Stepwise changes to a minibinder against a DUF1488 family protein

The target is a DUF1488 family protein from the Rhizobium/Agrobacterium group.

Target sequence: MMSHDFEIQLCEPAPFLYFENGQMAVTDGASVWLVIVTCEAMKATARPPEMSLRRLVRFVEYYRDLAAAAIRRGEDVDGKVWVTEATVLSSPPSSEVHKELISSGRRPPSGIPQEPADASHGA

Starting binder: HREQRRRMARMNRVLRVLRDEFMRFLRERGVSEDSAQDQLDLLAGAAFLYFMFGVRIPDAEESAEYVQREHGIVTPASIDFFLRRLRELDAAA

All structures and outcomes described here are computed predictions, untested by experiment.

1. L42→Q + A46→G gives a large predicted gain over the starting design and becomes the current lead. In the binder's second helix, leucine 42 rests against target F16. Glutamine keeps that contact, reaches target L53 and hydrogen-bonds to the backbone of target P15 and L17. Position 46 only grazes target F16 with either residue. The amide's pairing with exposed backbone is a plausible cause, although this step does not separate the two changes.

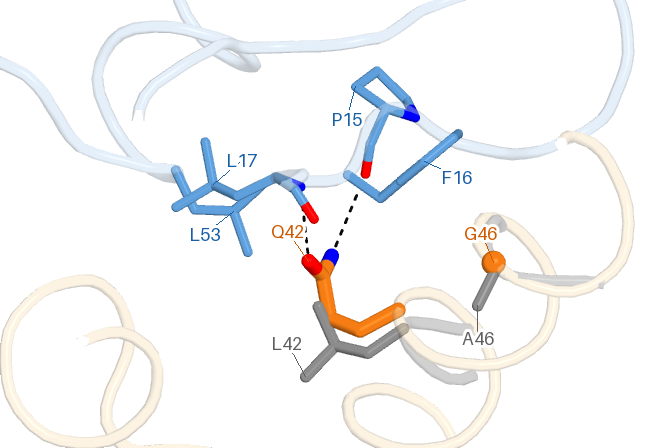
L42→Q + A46→G beside target P15, F16, L17 and L53, with old side chains gray, new ones orange and target residues blue. In every panel, a dashed line is a polar contact in that particular model; the description keeps to bonds found in a majority of the models.

2. With D41→E + A44→G + F53→Y, all in helix 2, predicted affinity decreases, and the lead stands. Tyrosine 53 retains the contacts with target L34, G79 and K80 and adds hydrogen bonds to the backbone of the first two. Position 41 still meets target A14, but position 44 loses its light touch on target P13, and binder Q42 leaves target L53. Added hydrogen bonds do not guarantee a better design.

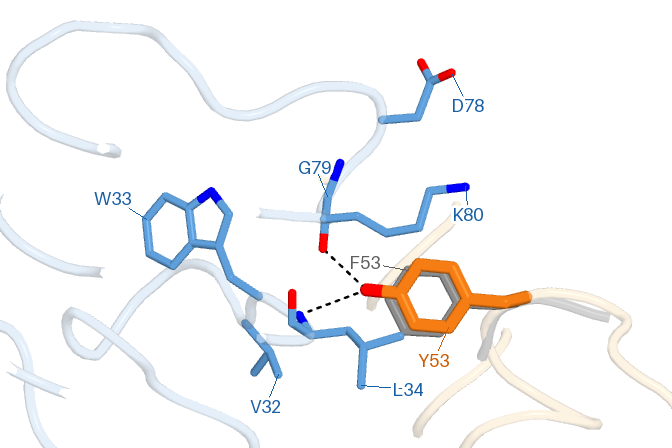
F53→Y among target V32, W33, L34, D78, G79 and K80.

3. G45→W + E62→W is predicted to bind far more weakly and is dropped. In the lead, glycine 45 lies just within reach of target P13 and F16, while glutamate 62, in helix 3, brushes target F19. The variant cannot be placed reliably on the target. An indole may be too large where helix 2 runs so close, though either change could be responsible.

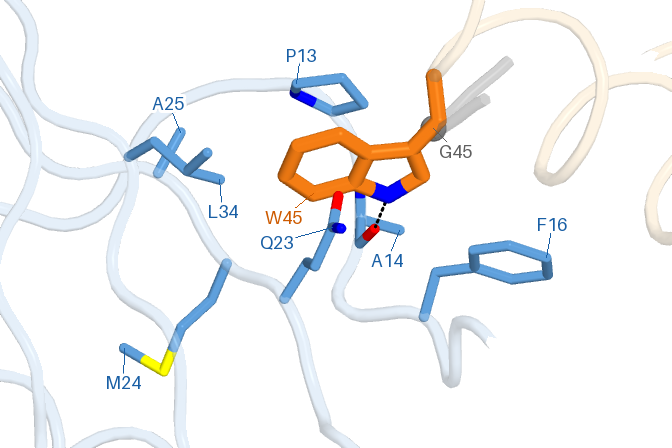
G45→W with target P13, F16, A25, L34 and their neighbors.

4. Q42→S makes a poorer predicted binder, so glutamine stays. Serine gives up the hydrogen bonds to target P15 and L17 and the contacts with target F16 and L53; a new contact between binder E70 and target L17 does not compensate. Position 42 appears to need reach as well as polarity.

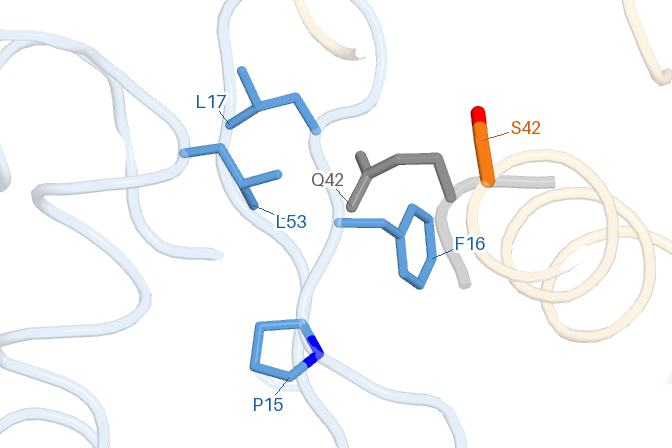
Q42→S beside target P15, F16, L17 and L53.

5. Q4→W brings a predicted loss and is not kept. In helix 1, glutamine 4 lies against target V32 and hydrogen-bonds to its backbone. Tryptophan preserves only the packing, and binder Q42 loses touch with target L53. The bulky ring may unsettle how the binder sits, but the contacts do not establish a cause.

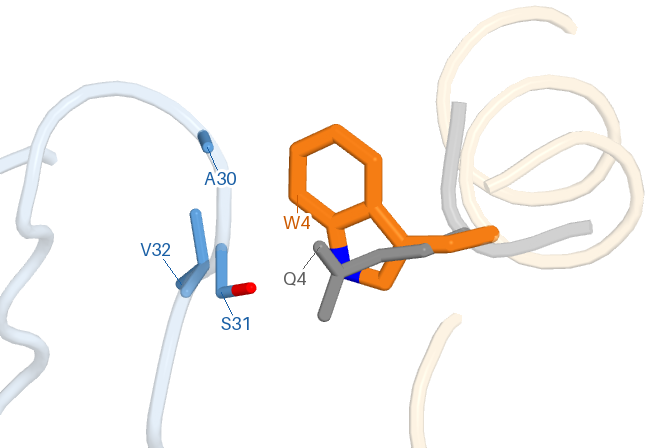
Q4→W near target A30, S31 and V32.

6. Predicted affinity is far lower with F48→M + V55→F, and both are discarded. In the lead, phenylalanine 48 of helix 2 covers a nonpolar patch formed by target P13, A25 and V32, while valine 55, in the following loop, meets target Y18. The variant has no dependable bound arrangement. Hydrophobicity without the matching shape seems insufficient, though the damage cannot be assigned to one change.

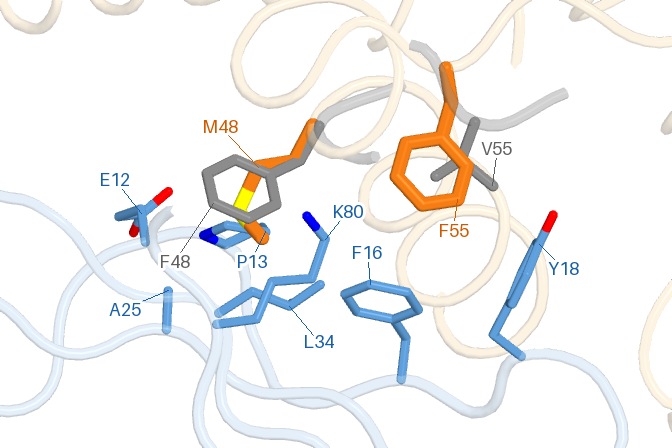
F48→M + V55→F with target residues including P13, F16, Y18, A25 and L34.

7. H1→S + G46→Y + A93→E is predicted to bind more tightly, and all three pass into the current lead. Tyrosine 46 reaches target Y18, whereas glycine only skimmed target F16. Serine 1 has less contact with target A30 than histidine had, and position 93 stays off the interface. Binder Q42 loses its bond to target P15 and its contact with target L53. The aromatic pairing may outweigh these losses, but it is not tested alone.

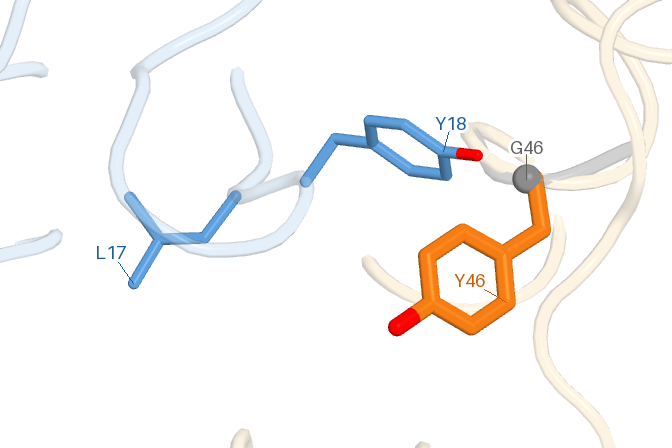
G46→Y beside target L17 and Y18.

8. Predicted affinity increases with A60→L, which is carried forward. Alanine 60, in helix 3, has no lasting target contact, and leucine only brushes target Y18, so the benefit is probably indirect. Binder R56 gives up its backbone bond to target Y18, and binder P58 leaves target Y18 and F19. In exchange, binder S63 settles against target Y18 and bonds to the backbone of target F19, while binder Y46 bonds to that of target L17.

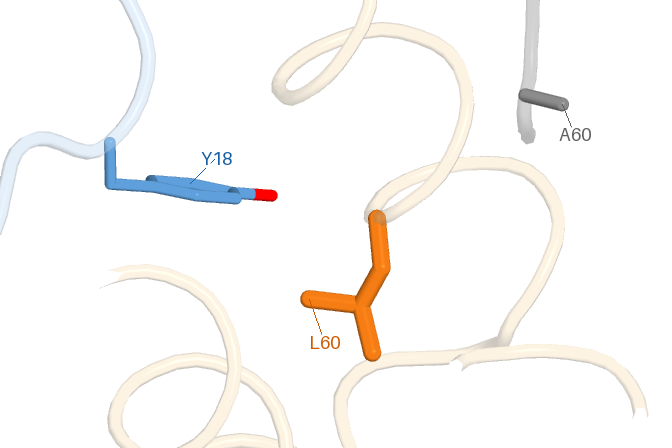
A60→L near target Y18, with the old binder laid onto the new pose.

9. Y46→G + H71→Q leaves predicted affinity about the same, and the lead is retained. Glycine forfeits tyrosine's packing against target F16 and Y18 and its bond to target L17. In helix 3, histidine 71 touches target L17 and M51; glutamine keeps the former, bonds to the backbone of the latter and adds target S52. Either the changes offset each other or the tyrosine matters less than its contacts suggest.

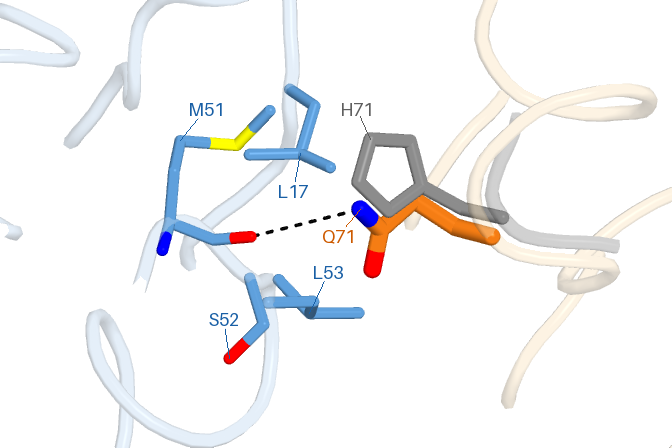
H71→Q among target L17, M51, S52 and L53.

10. M8→L + D41→F yields neither a predicted gain nor a loss and is set aside. Leucine 8, in helix 1, has less contact with target V32 than methionine, while phenylalanine 41 meets target A14 as aspartate did. The exchange of a charge for a ring suggests that position 41 is permissive.

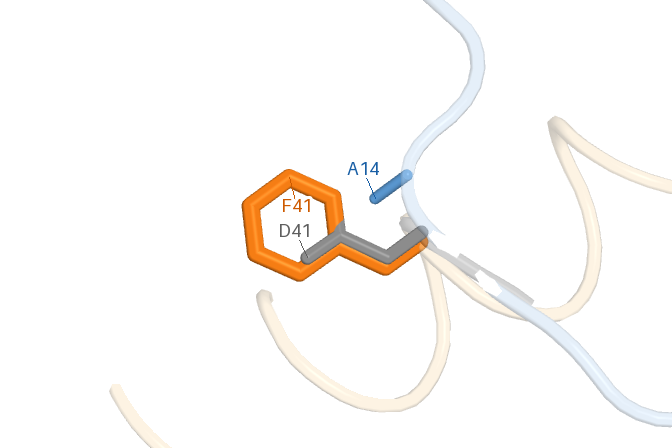
D41→F beside target A14.

11. D41→E + Y46→D + H71→Q is a comparable predicted binder and does not displace the lead. Glutamate 41 stays on target A14, aspartate 46 only skims target F16, L17 and Y18, and glutamine 71 holds target L17 alone. With no new bond to target M51 to compensate this time, binder Y46 looks dispensable in this lead.

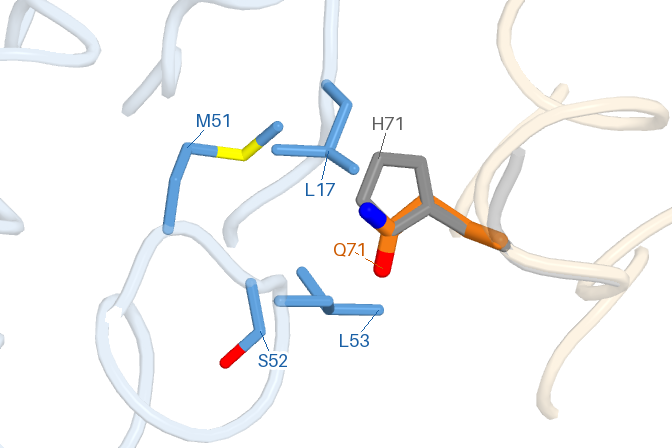
H71→Q with target L17, M51, S52 and L53.

12. Predicted affinity holds steady with Q4→F + E62→D, and neither is adopted. Position 62 remains against target F19, while binder Y46 loses target Y18. Phenylalanine 4 touches target V32 without the backbone hydrogen bond, so the absence of that bond is unlikely to explain step 5 by itself.

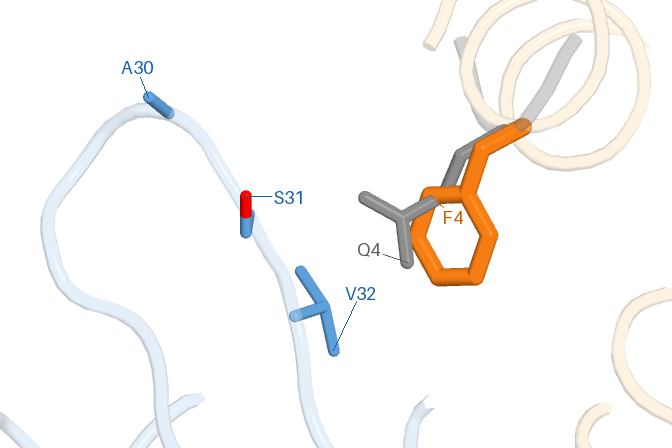
Q4→F near target A30, S31 and V32.

13. P58→E is predicted to bind about as tightly as the lead, which keeps its proline. This position at the start of helix 3 left the interface in step 8, and glutamate likewise finds no stable partner on the target.

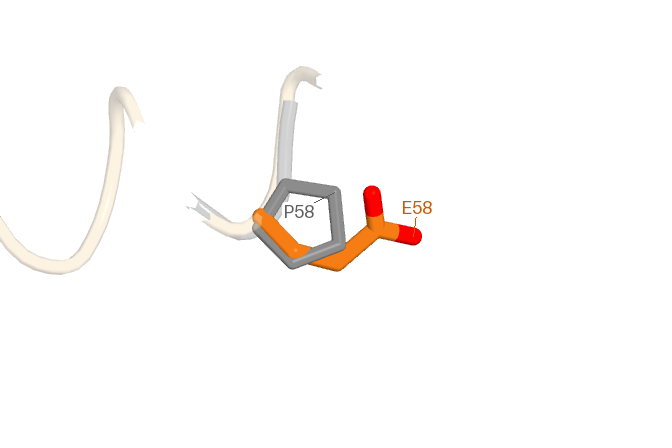
P58→E, with no target residue close enough to be drawn.

14. D41→E + V55→R makes little difference to predicted affinity and is left behind. Contacts with target A14 and Y18 persist, although arginine 55 brings a positive charge near target K80. Its aliphatic stem may stand in for valine against target Y18.

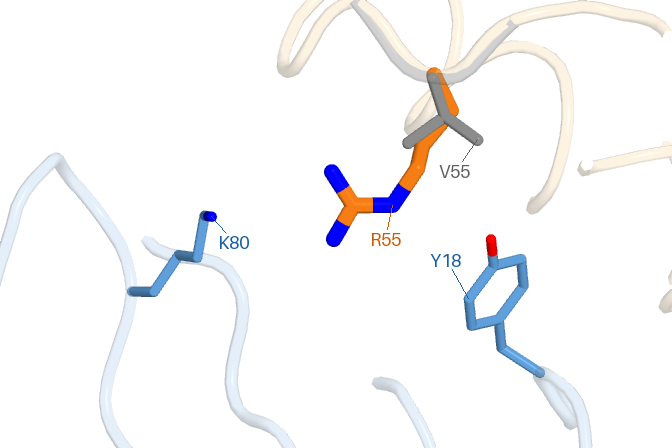
V55→R beside target Y18 and K80.

15. With A44→M + L49→V + S63→T, predicted affinity is essentially unchanged, as is the lead. Leucine 49, in helix 2, spans target F16, Y18 and L34, whereas the shorter valine reaches only the last. Threonine 63 preserves serine's hydroxyl and the bond to target F19, and position 44 still only grazes target P13. Binder M8 leaves target V32, while binder S1 gains a backbone bond to target A30 that may offset some lost packing.

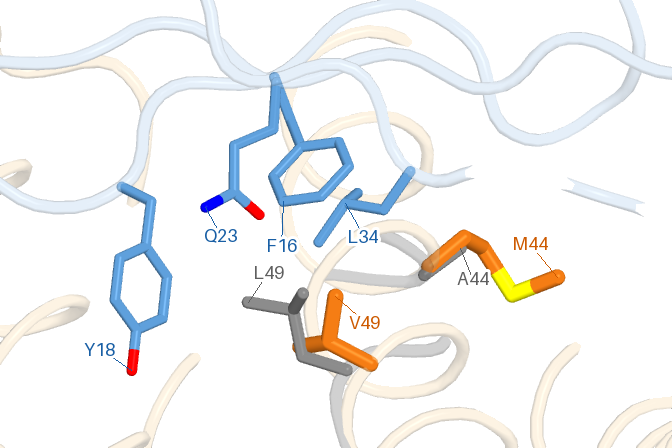
L49→V + A44→M with target F16, Y18, Q23 and L34.

16. G45→S + D59→P + I73→H produces a large predicted loss and is rejected. Serine 45 presses on target F16, proline 59 loses aspartate's faint contacts with target Y18 and F19, and loop position 73 lets go of target L53. The binder shifts, separating its M8, D41 and Q42 from target V32, A14 and F16, respectively. Crowding at position 45 would also fit step 3, but the proline in helix 3 or the lost isoleucine could contribute.

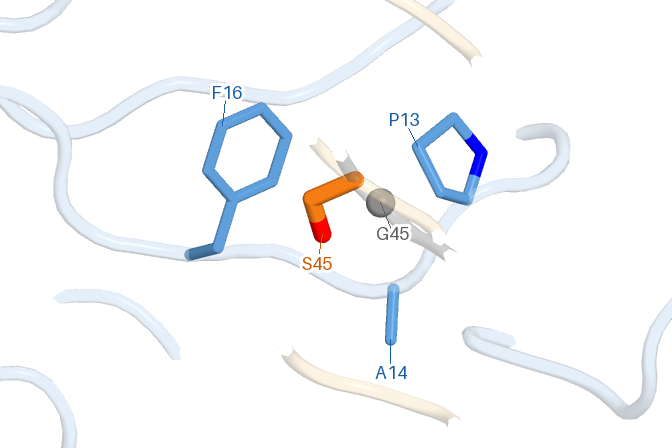
G45→S near target P13, A14 and F16, with the old binder laid onto the new pose.

17. Y46→D + F48→W + E62→R roughly matches the lead in predicted affinity and is not taken up. Tryptophan 48 keeps target P13, A25 and L34 and trades target V32 for F16, suggesting that this patch accepts a larger aromatic ring. Aspartate 46 again makes only glancing contacts, and position 62 stays on target F19 despite its reversed charge.

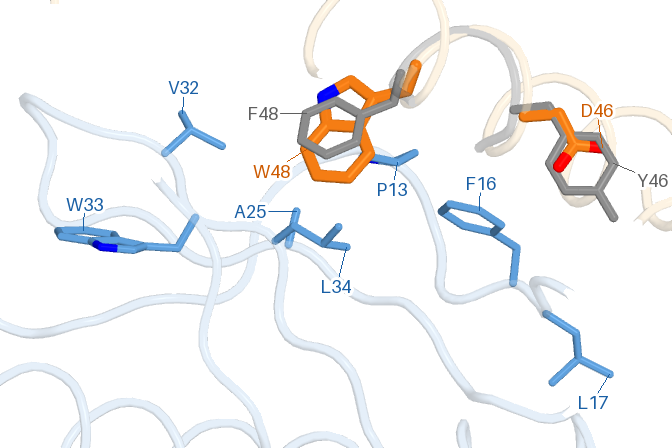
F48→W + Y46→D with target residues including P13, F16, L17, A25, V32 and L34.

18. Q4→V has no clear effect on predicted affinity, so glutamine remains. Valine loses the hydrogen bond and most of the contact with target V32, which implies that this lead depends little on either.

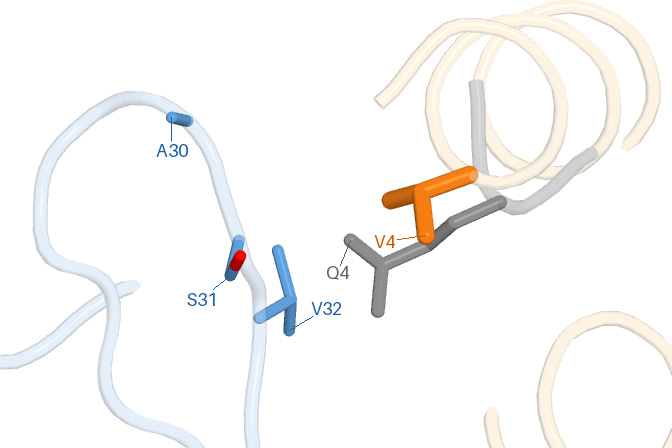
Q4→V near target A30, S31 and V32.

The best design is the lead from step 8, which differs from the start by H1→S + L42→Q + A46→Y + A60→L + A93→E. It is predicted to bind far more tightly than the starting design, and its interface is modelled with confidence.

Final binder: SREQRRRMARMNRVLRVLRDEFMRFLRERGVSEDSAQDQLDQLAGYAFLYFMFGVRIPDLEESAEYVQREHGIVTPASIDFFLRRLRELDAAE

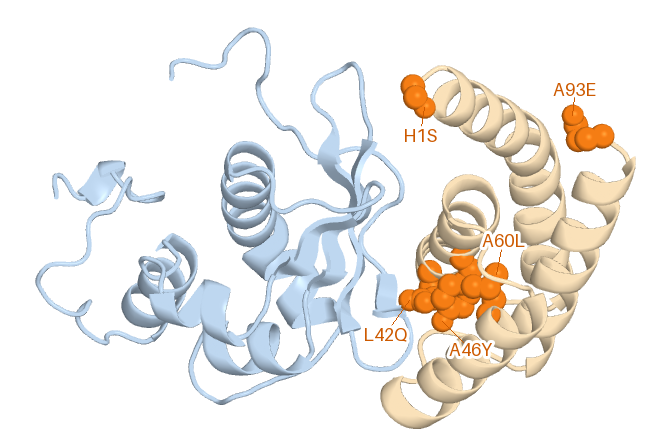
The final complex, with the target pale blue, the binder pale orange and side chains that differ from the start as orange spheres.

The predictions favor a binder that covers this target's nonpolar surface and hydrogen-bonds to its exposed backbone at L17 and F19. The best-supported binder choices are glutamine at 42, long and polar enough to reach that backbone, and leucine at 60, which seems to reposition helix 3. An aromatic ring at 48 suits the patch around target P13, A25 and L34. Binder L49, F53 and V55 extend the cover across target Y18 and L34, a small hydroxyl side chain at 63 bonds to target F19, and binder I73 meets target L53. Binder positions 4, 8, 41, 46, 49, 55, 58, 62 and 71 tolerate some substitution, mostly judged from combined changes.

The predictions argue against serine at 42 and tryptophan at 4. On the less certain evidence of combined changes, they also favor keeping glycine at 45 and avoiding F48→M + V55→F and D41→E + A44→G + F53→Y.